User: The target is adenosylmethionine decarboxylase from the TACK group: MNSEIRPKEVQIIAELYDVTEKEILDSPELMRKFLLEVAGAASEGAFHVHVHEFEPYGLSGFLMTGDGYVAIHTWPEHCYATVNIVSFSNPEWPWTVYKVVAGLLKPRQQNAVEIKSGLDFS

The starting minibinder is: RRRRNEEERKKVERMRKVFPRSLPIIIRHLKRQVPDEERRDQAPEVIEDIRDSVEDAFERKLEKIDEEEAEEEEDQ

Folding the sequences together gives this model.
């Protein structure tokens, strides 16, 4: 099936259950390294990375690249994370990022929703 | 040359313009999906931390572009 019109914006919202790489979910250092690795694999590197640490555990991570941004929130006590990926222009970028994220975190169960909006009239 | 600096500046300014509108939406979706009252109460702080750190990154990048332009002028 051919598509001649592409959406202007694409976002992925995902939930990751039973994340087997548990240490990434509650270590600010490992989370920062994880986000930098995602940026290198899916883009030409990170523009900025920020990690917020909750008490007693859990993190919120943010990655900005030239292609879009990623937000991740973790609940290490439940081996659970949520991920939001939004592209600025490239509609394929969010899925490229999602594959890297899932490959690194290795959840045993996951679901993802794609949100497409707008029209690219060029 | 100076054309690259102009395009880099425009790219950073576009990201800076769009970025603030996205954070509240992302955090709001998290609040609704997970019934963690403690994290829900901290959501404004998370938004402020992310916004401040990203704004600092924008400012640093623009300052570097300005410094490169100034150094090129002195070399001439």

All structures and binding outcomes here are computed, not measured.

The first mutant is K11→R + L23→M + D49→N. Binder K11 grazes target G66, L23 has no steady contact, and D49 hydrogen-bonds to target H52. What happens?

Model: Computed binding goes down, so the starting design remains the parent sequence. R11 and M23 add no contacts, while N49 only brushes target H50 and H52. The neutral amide may be a poorer histidine partner than a carboxylate.

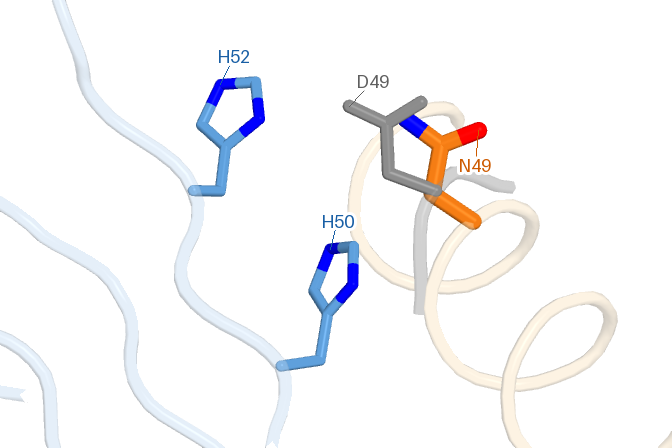
D49→N near target H50 and H52, with the old side chain gray, the new one orange and target residues blue. Each close-up shows one of several predicted models, with close polar atoms joined by dashes; the discussion ignores those that don't recur across predictions.

User: What about I27→F + F58→A + K61→R? Binder I27 has no steady contact; F58 and K61 lie against target F47.

Model: Computed binding is about level, and the parent sequence stays. F27 reaches target F62 and H73, but A58 and R61 leave F47, so gains and losses may cancel.

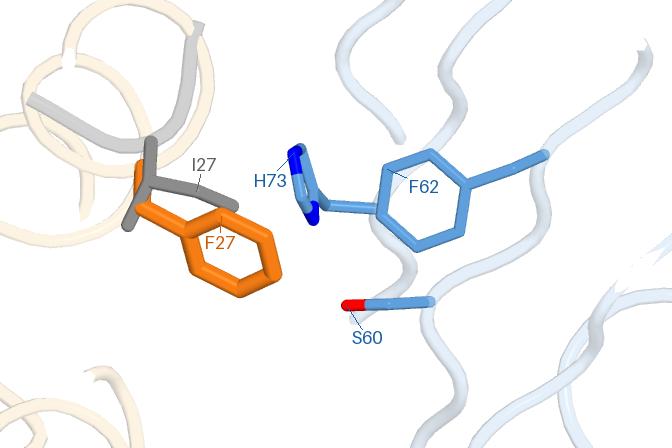
I27→F near target S60, F62 and H73.

User: Next is R39→I + D49→G + S53→T + A57→E. Binder R39 rests on target F54 and W75, hydrogen-bonds to the Y57 and T74 backbone, and pairs with E77. Binder D49 bonds to target H52, S53 bonds to H48 and H50, and A57 touches F47 and H48.

Model: It underperforms badly in silico, with no reliable placement on the target. Isoleucine cannot supply arginine's side-chain hydrogen bonds, though any of the swaps could contribute.

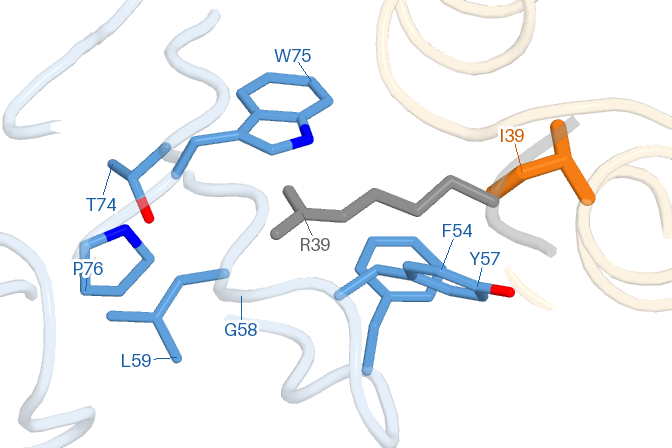
R39→I near target F54, Y57, T74 and W75.

User: And L30→Q + Q42→H + F58→L? These binder positions touch target H73, F54 and F47, respectively.

Model: Computed binding drops, and the binder shifts. Q30 moves to target T82, H42 loses steady contact, and L58 keeps F47. Binder R39 also leaves target F54, so poorer packing there may matter.

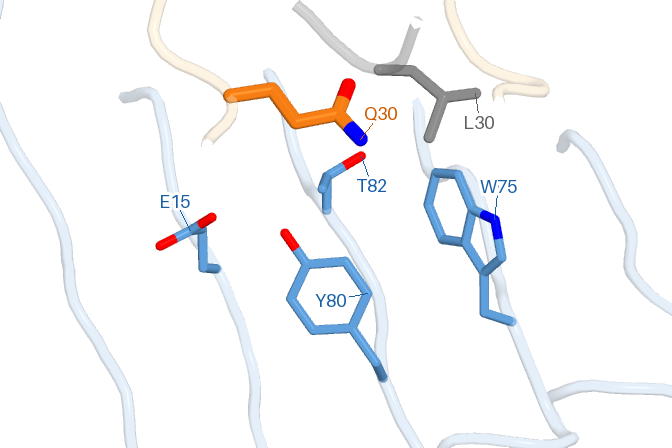
L30→Q near target E15, W75, Y80 and T82, with the old binder laid onto the new pose.

User: How does S22→A + D49→E fare? Binder S22 sits against target Y69, and D49 bonds to target H52.

Model: This mutant outperforms in silico and becomes the parent sequence. A22 keeps target Y69, while E49 hydrogen-bonds to both H50 and H52. Glutamate's longer reach plausibly helps, as may alanine's preference for helices.

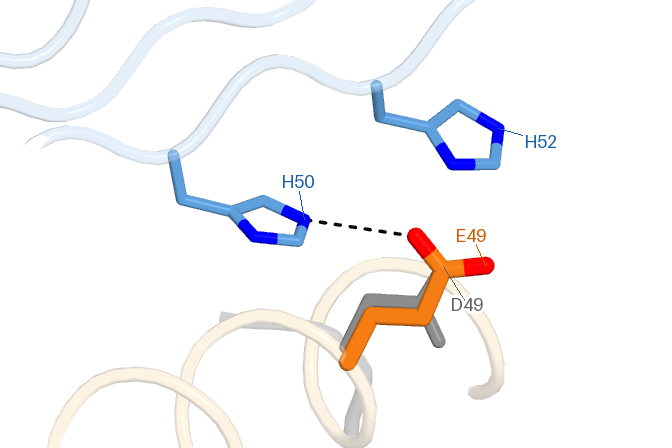
D49→E near target H50 and H52.

User: Consider I25→A + L30→Q + R39→F + E49→L. Binder I25 touches target N84, L30 touches F54 and H73, R39 holds F54, W75 and the backbone around T74, and E49 bonds to H50 and H52.

Model: Computed binding falls steeply, and no dependable pose emerges. The side chains at binder 39 and 49 can no longer hydrogen-bond, a plausible cause.

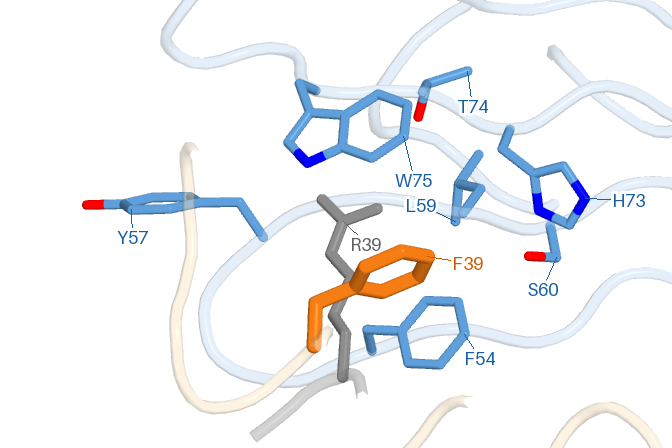
R39→F near target F54, Y57, T74 and W75.

User: What of H29→Q + D36→G + K61→R? Binder H29 touches target I13 and bonds to N84, loop residue D36 lies near target E77, and K61 rests on target F47.

Model: Computed binding goes up, and all three swaps enter the parent sequence. Q29 meets target H73 and N84, R61 keeps F47, and binder R32 gains a salt bridge with target E15. G36 makes no steady contact, but removing an acid near E77 probably eases repulsion.

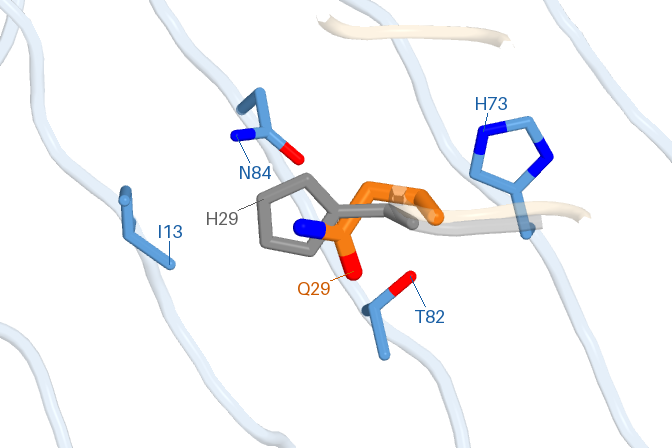
H29→Q near target I13, H73, T82 and N84.

User: Now V12→Y + L30→Q + P35→L + Q42→V. Binder V12 grazes target F47, L30 touches F54 and H73, P35's backbone bonds to H78, and Q42 touches F54.

Model: In silico it underperforms by a wide margin. In a shifted pose, Y12, L35 and V42 touch target F47, H78 and H73, respectively, while Q30 has no steady partner. Lost packing on target F54 and F62 may outweigh the additions.

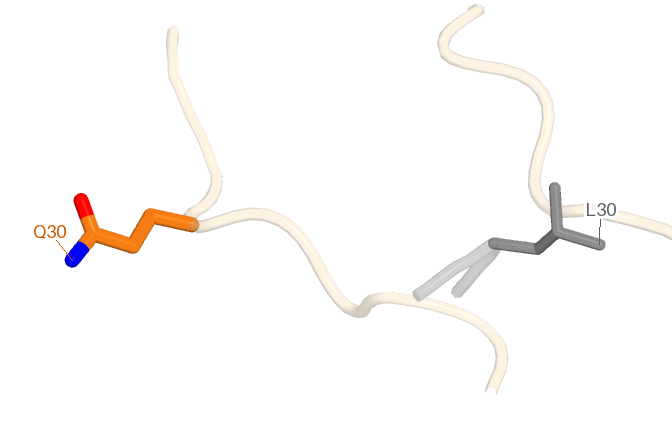
L30→Q, with the old binder laid onto the new pose.

User: And R14→E + I50→T + A57→L? Binder R14 brushes target F88 and S89, I50 contacts H50 and F62, and A57 contacts F47 and H48.

Model: Computed binding goes far down. E14 has no steady contact, T50 keeps only target F62, and L57 retains both partners. Threonine may cover its patch too thinly, or leucine may crowd a spot suited to alanine.

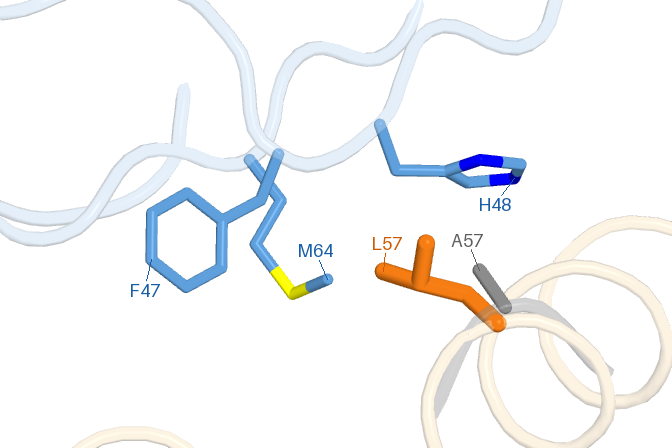
A57→L near target F47, H48 and M64.

User: What does M15→Q + F19→L do? Binder M15 lies against target F47, M64 and F88; F19 lies against F62 and M64.

Model: The mutant underperforms heavily in silico. Q15 touches target F47 and G66 and bonds to the T65 backbone, but L19 loses steady contact. Leucine may be a poor substitute for the broad ring on this hydrophobic patch.

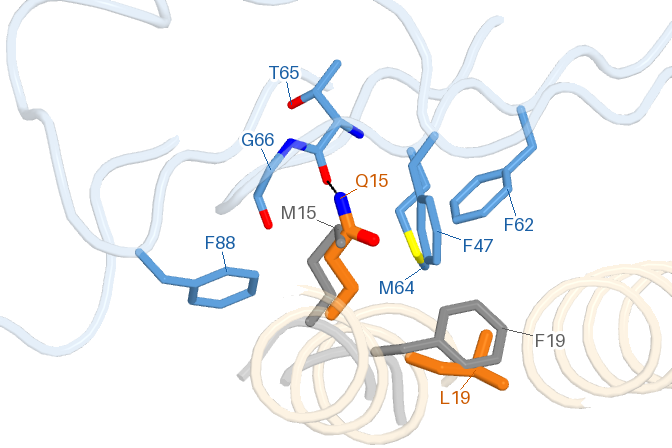
M15→Q + F19→L near target F47, F62, M64 and T65.

User: Take R14→L + R39→V + S53→P + R61→Y. Binder R14 brushes target F88 and S89, R39 holds F54, W75 and the T74 backbone, S53 bonds to H48 and H50, and R61 touches F47.

Model: Computed binding plunges, leaving no trustworthy pose. Valine lacks arginine's reach and bonding, and proline likely disrupts the binder's second helix.

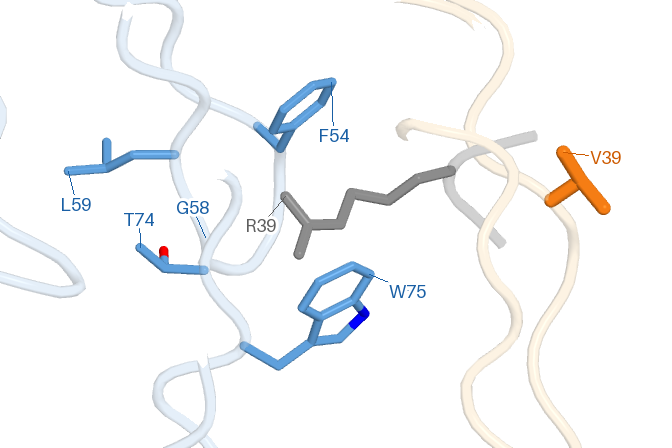
R39→V near target F54, T74 and W75.

User: How about L30→Q + F58→L? Binder L30 touches target F54 and H73, and F58 touches F47.

Model: There is a large fall in computed binding. Q30 keeps only target H73, and L58 slips off F47. Both swaps give up nonpolar surface next to aromatic rings, which could explain it.

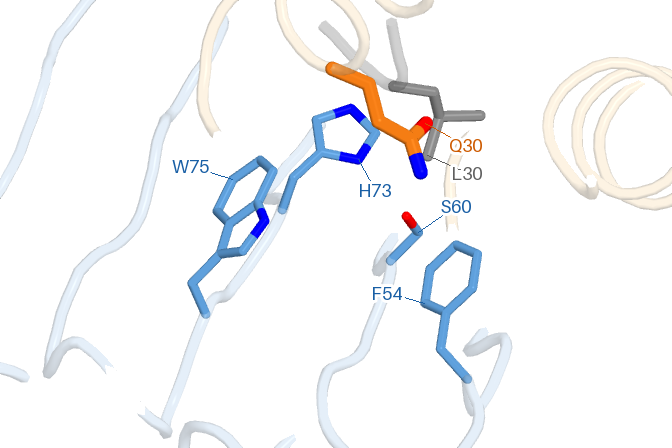
L30→Q near target F54, S60, H73 and W75.

User: Next, R14→S + L30→Y + V34→E + V46→A. Binder R14 brushes target F88 and S89, L30 touches F54 and H73, V34 touches W75 and H78, and V46 touches H52 and F54.

Model: It underperforms in silico. Y30 keeps its partners and adds a hydrogen bond to target S60, and A46 keeps its own. S14 has no steady contact, and E34 retains only target W75. These contacts don't single out a cause.

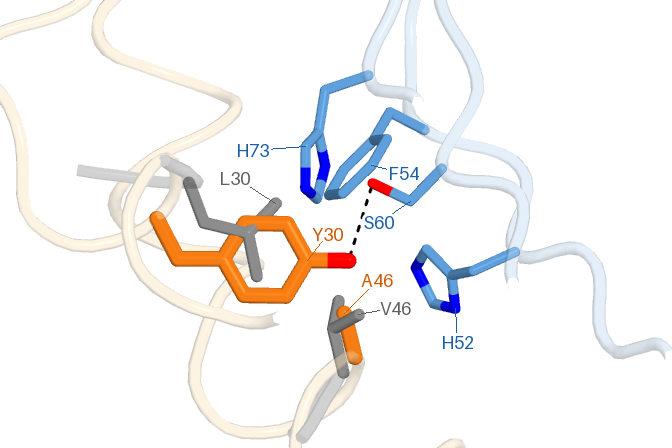
L30→Y + V46→A near target H52, F54, S60 and H73.

User: And R21→Y + I26→N + L30→N? Binder R21 lies near the like-charged target K8, I26 touches F62, and L30 touches F54 and H73.

Model: Down goes computed binding, sharply, with no credible pose. Two short polar side chains probably suit this aromatic surface poorly.

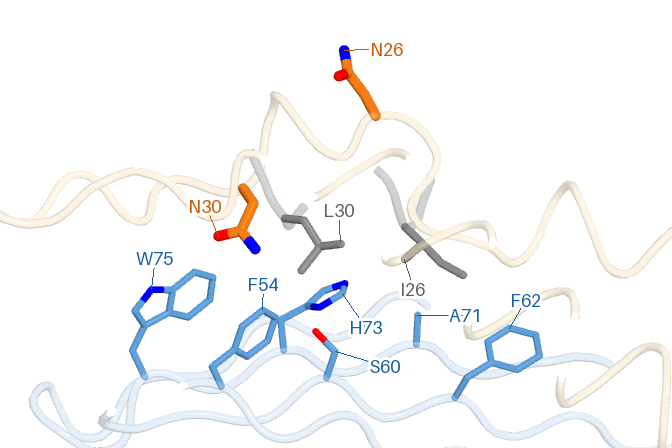
I26→N + L30→N near target F54, F62 and H73, with the mutant laid onto the earlier pose.

User: What about R14→K + M15→Q + I50→L + F58→L? Binder R14 brushes target F88 and S89, M15 touches F47, M64 and F88, I50 touches H50 and F62, and F58 touches F47.

Model: It outperforms in silico, giving a new parent sequence with a shifted pose. K14 forms a salt bridge with target E44, and Q15 bonds to the T65 backbone while touching F47 and M64. Both leucines keep their positions' partners. The new polar links may drive the gain. Since Q15 and L58 are tolerated here, suspicion for their earlier paired losses falls more on F19→L and L30→Q.

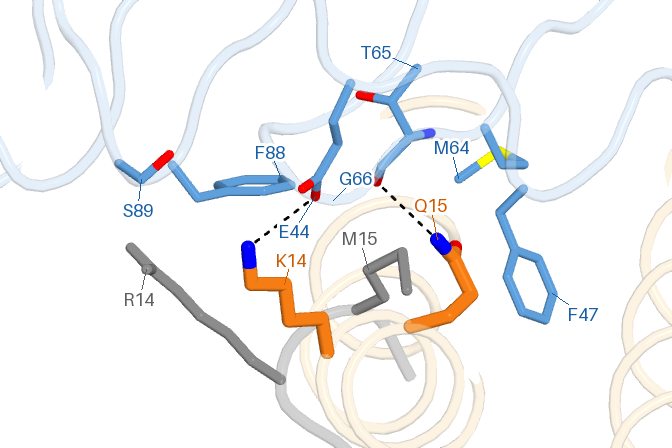
R14→K + M15→Q near target E44, F47, M64 and T65.

User: Then V18→T + F19→L? Binder V18 contacts target G66, G68 and F88, and F19 contacts M64.

Model: Computed binding drops a long way. T18 keeps only target F88, L19 has no steady contact, and binder Q15 loses target M64 and T65. This stretch of the first helix seems to need its hydrophobic support.

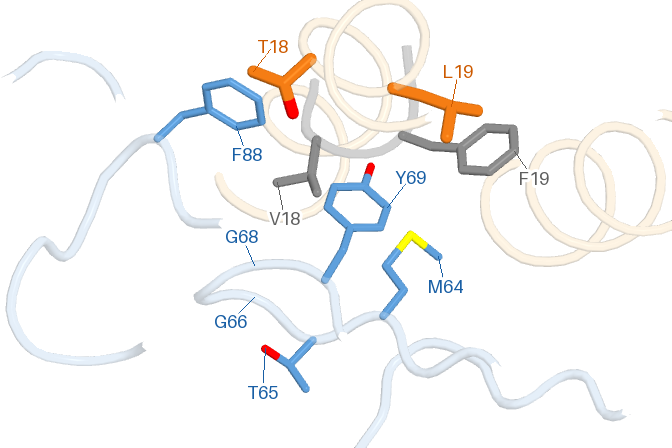
V18→T + F19→L near target M64, G66, G68 and F88.

User: How does K11→Q + V54→G + A57→E compare? Binder K11 grazes target F47, V54 grazes H48 and M64, and A57 rests on H48.

Model: It underperforms severely in silico, and the pose moves. Q11 has no steady contact, G54 only skims target H48, and E57 skims F47 and H48. Glycine may destabilize the helix, and glutamate may be too large at 57.

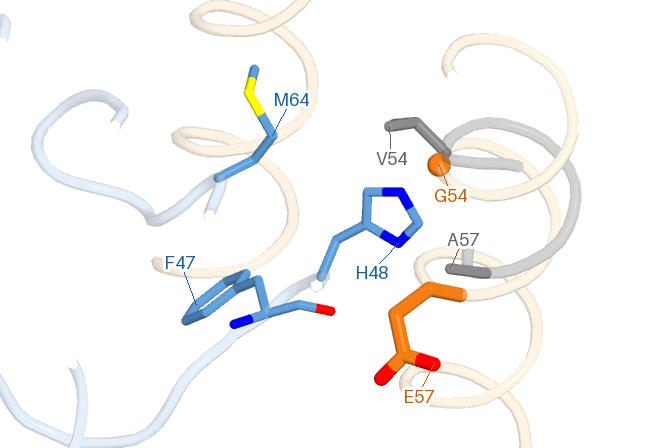
V54→G + A57→E near target F47, H48 and M64.

User: And F19→L + L30→A + D56→A? Binder F19 touches target M64, L30 touches H73, and D56 has no steady contact.

Model: Computed binding is much lower. In a shifted pose, L19 touches target F62, M64 and Y69, A30 keeps H73, and A56 stays free. These contacts don't explain the loss, though smaller side chains may fit less snugly.

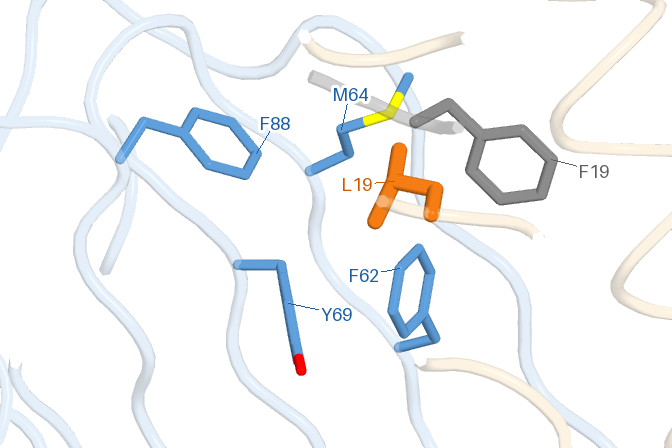
F19→L near target F62, M64, Y69 and F88.

User: Which design is best overall, and what does this target want?

Model: The best is the current parent sequence, which far outperforms the start in silico and has a confidently predicted interface: RRRRNEEERKKVEKQRKVFPRALPIIIRQLKRQVPGEERRDQAPEVIEELRDSVEDALERRLEKIDEEEAEEEEDQ

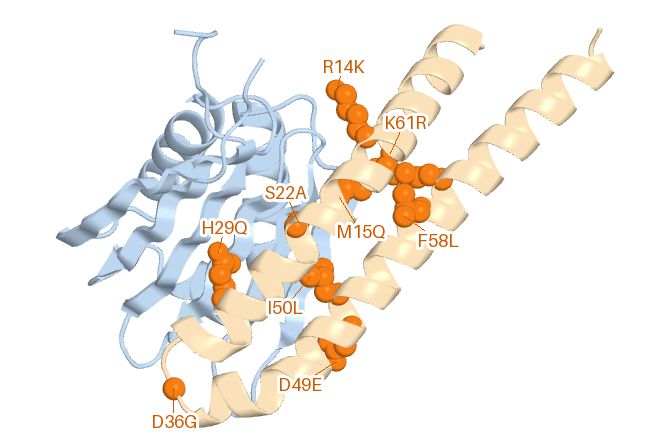
The final complex, with the target pale blue, the binder pale orange and side chains differing from the start as orange spheres.

The predictions favor two helices laying nonpolar side chains across the target's aromatic strands. Binder V18, F19, A22, I25 and I26 cover target F62, M64, Y69 and F88. Binder L30 meets target H73, V46 and L50 meet F54 and F62, and L58 meets F47.

They also favor well-placed polar groups: binder R39 lying on target F54 and W75 while bonding to the T74 backbone, and E49 and S53 along the target's H48, H50 and H52. Binder K14 pairs with target E44, Q15 with the T65 backbone, Q29 with Q11 and Y69, and R61 with the A46 and F47 backbone.

They disfavor replacing binder F19, L30 or R39, enlarging A57, losing the acid at 49, putting glycine or proline in the second helix, and perhaps keeping an acid at 36 near target E77. Every mutant combines swaps, so each single-position preference remains an inference.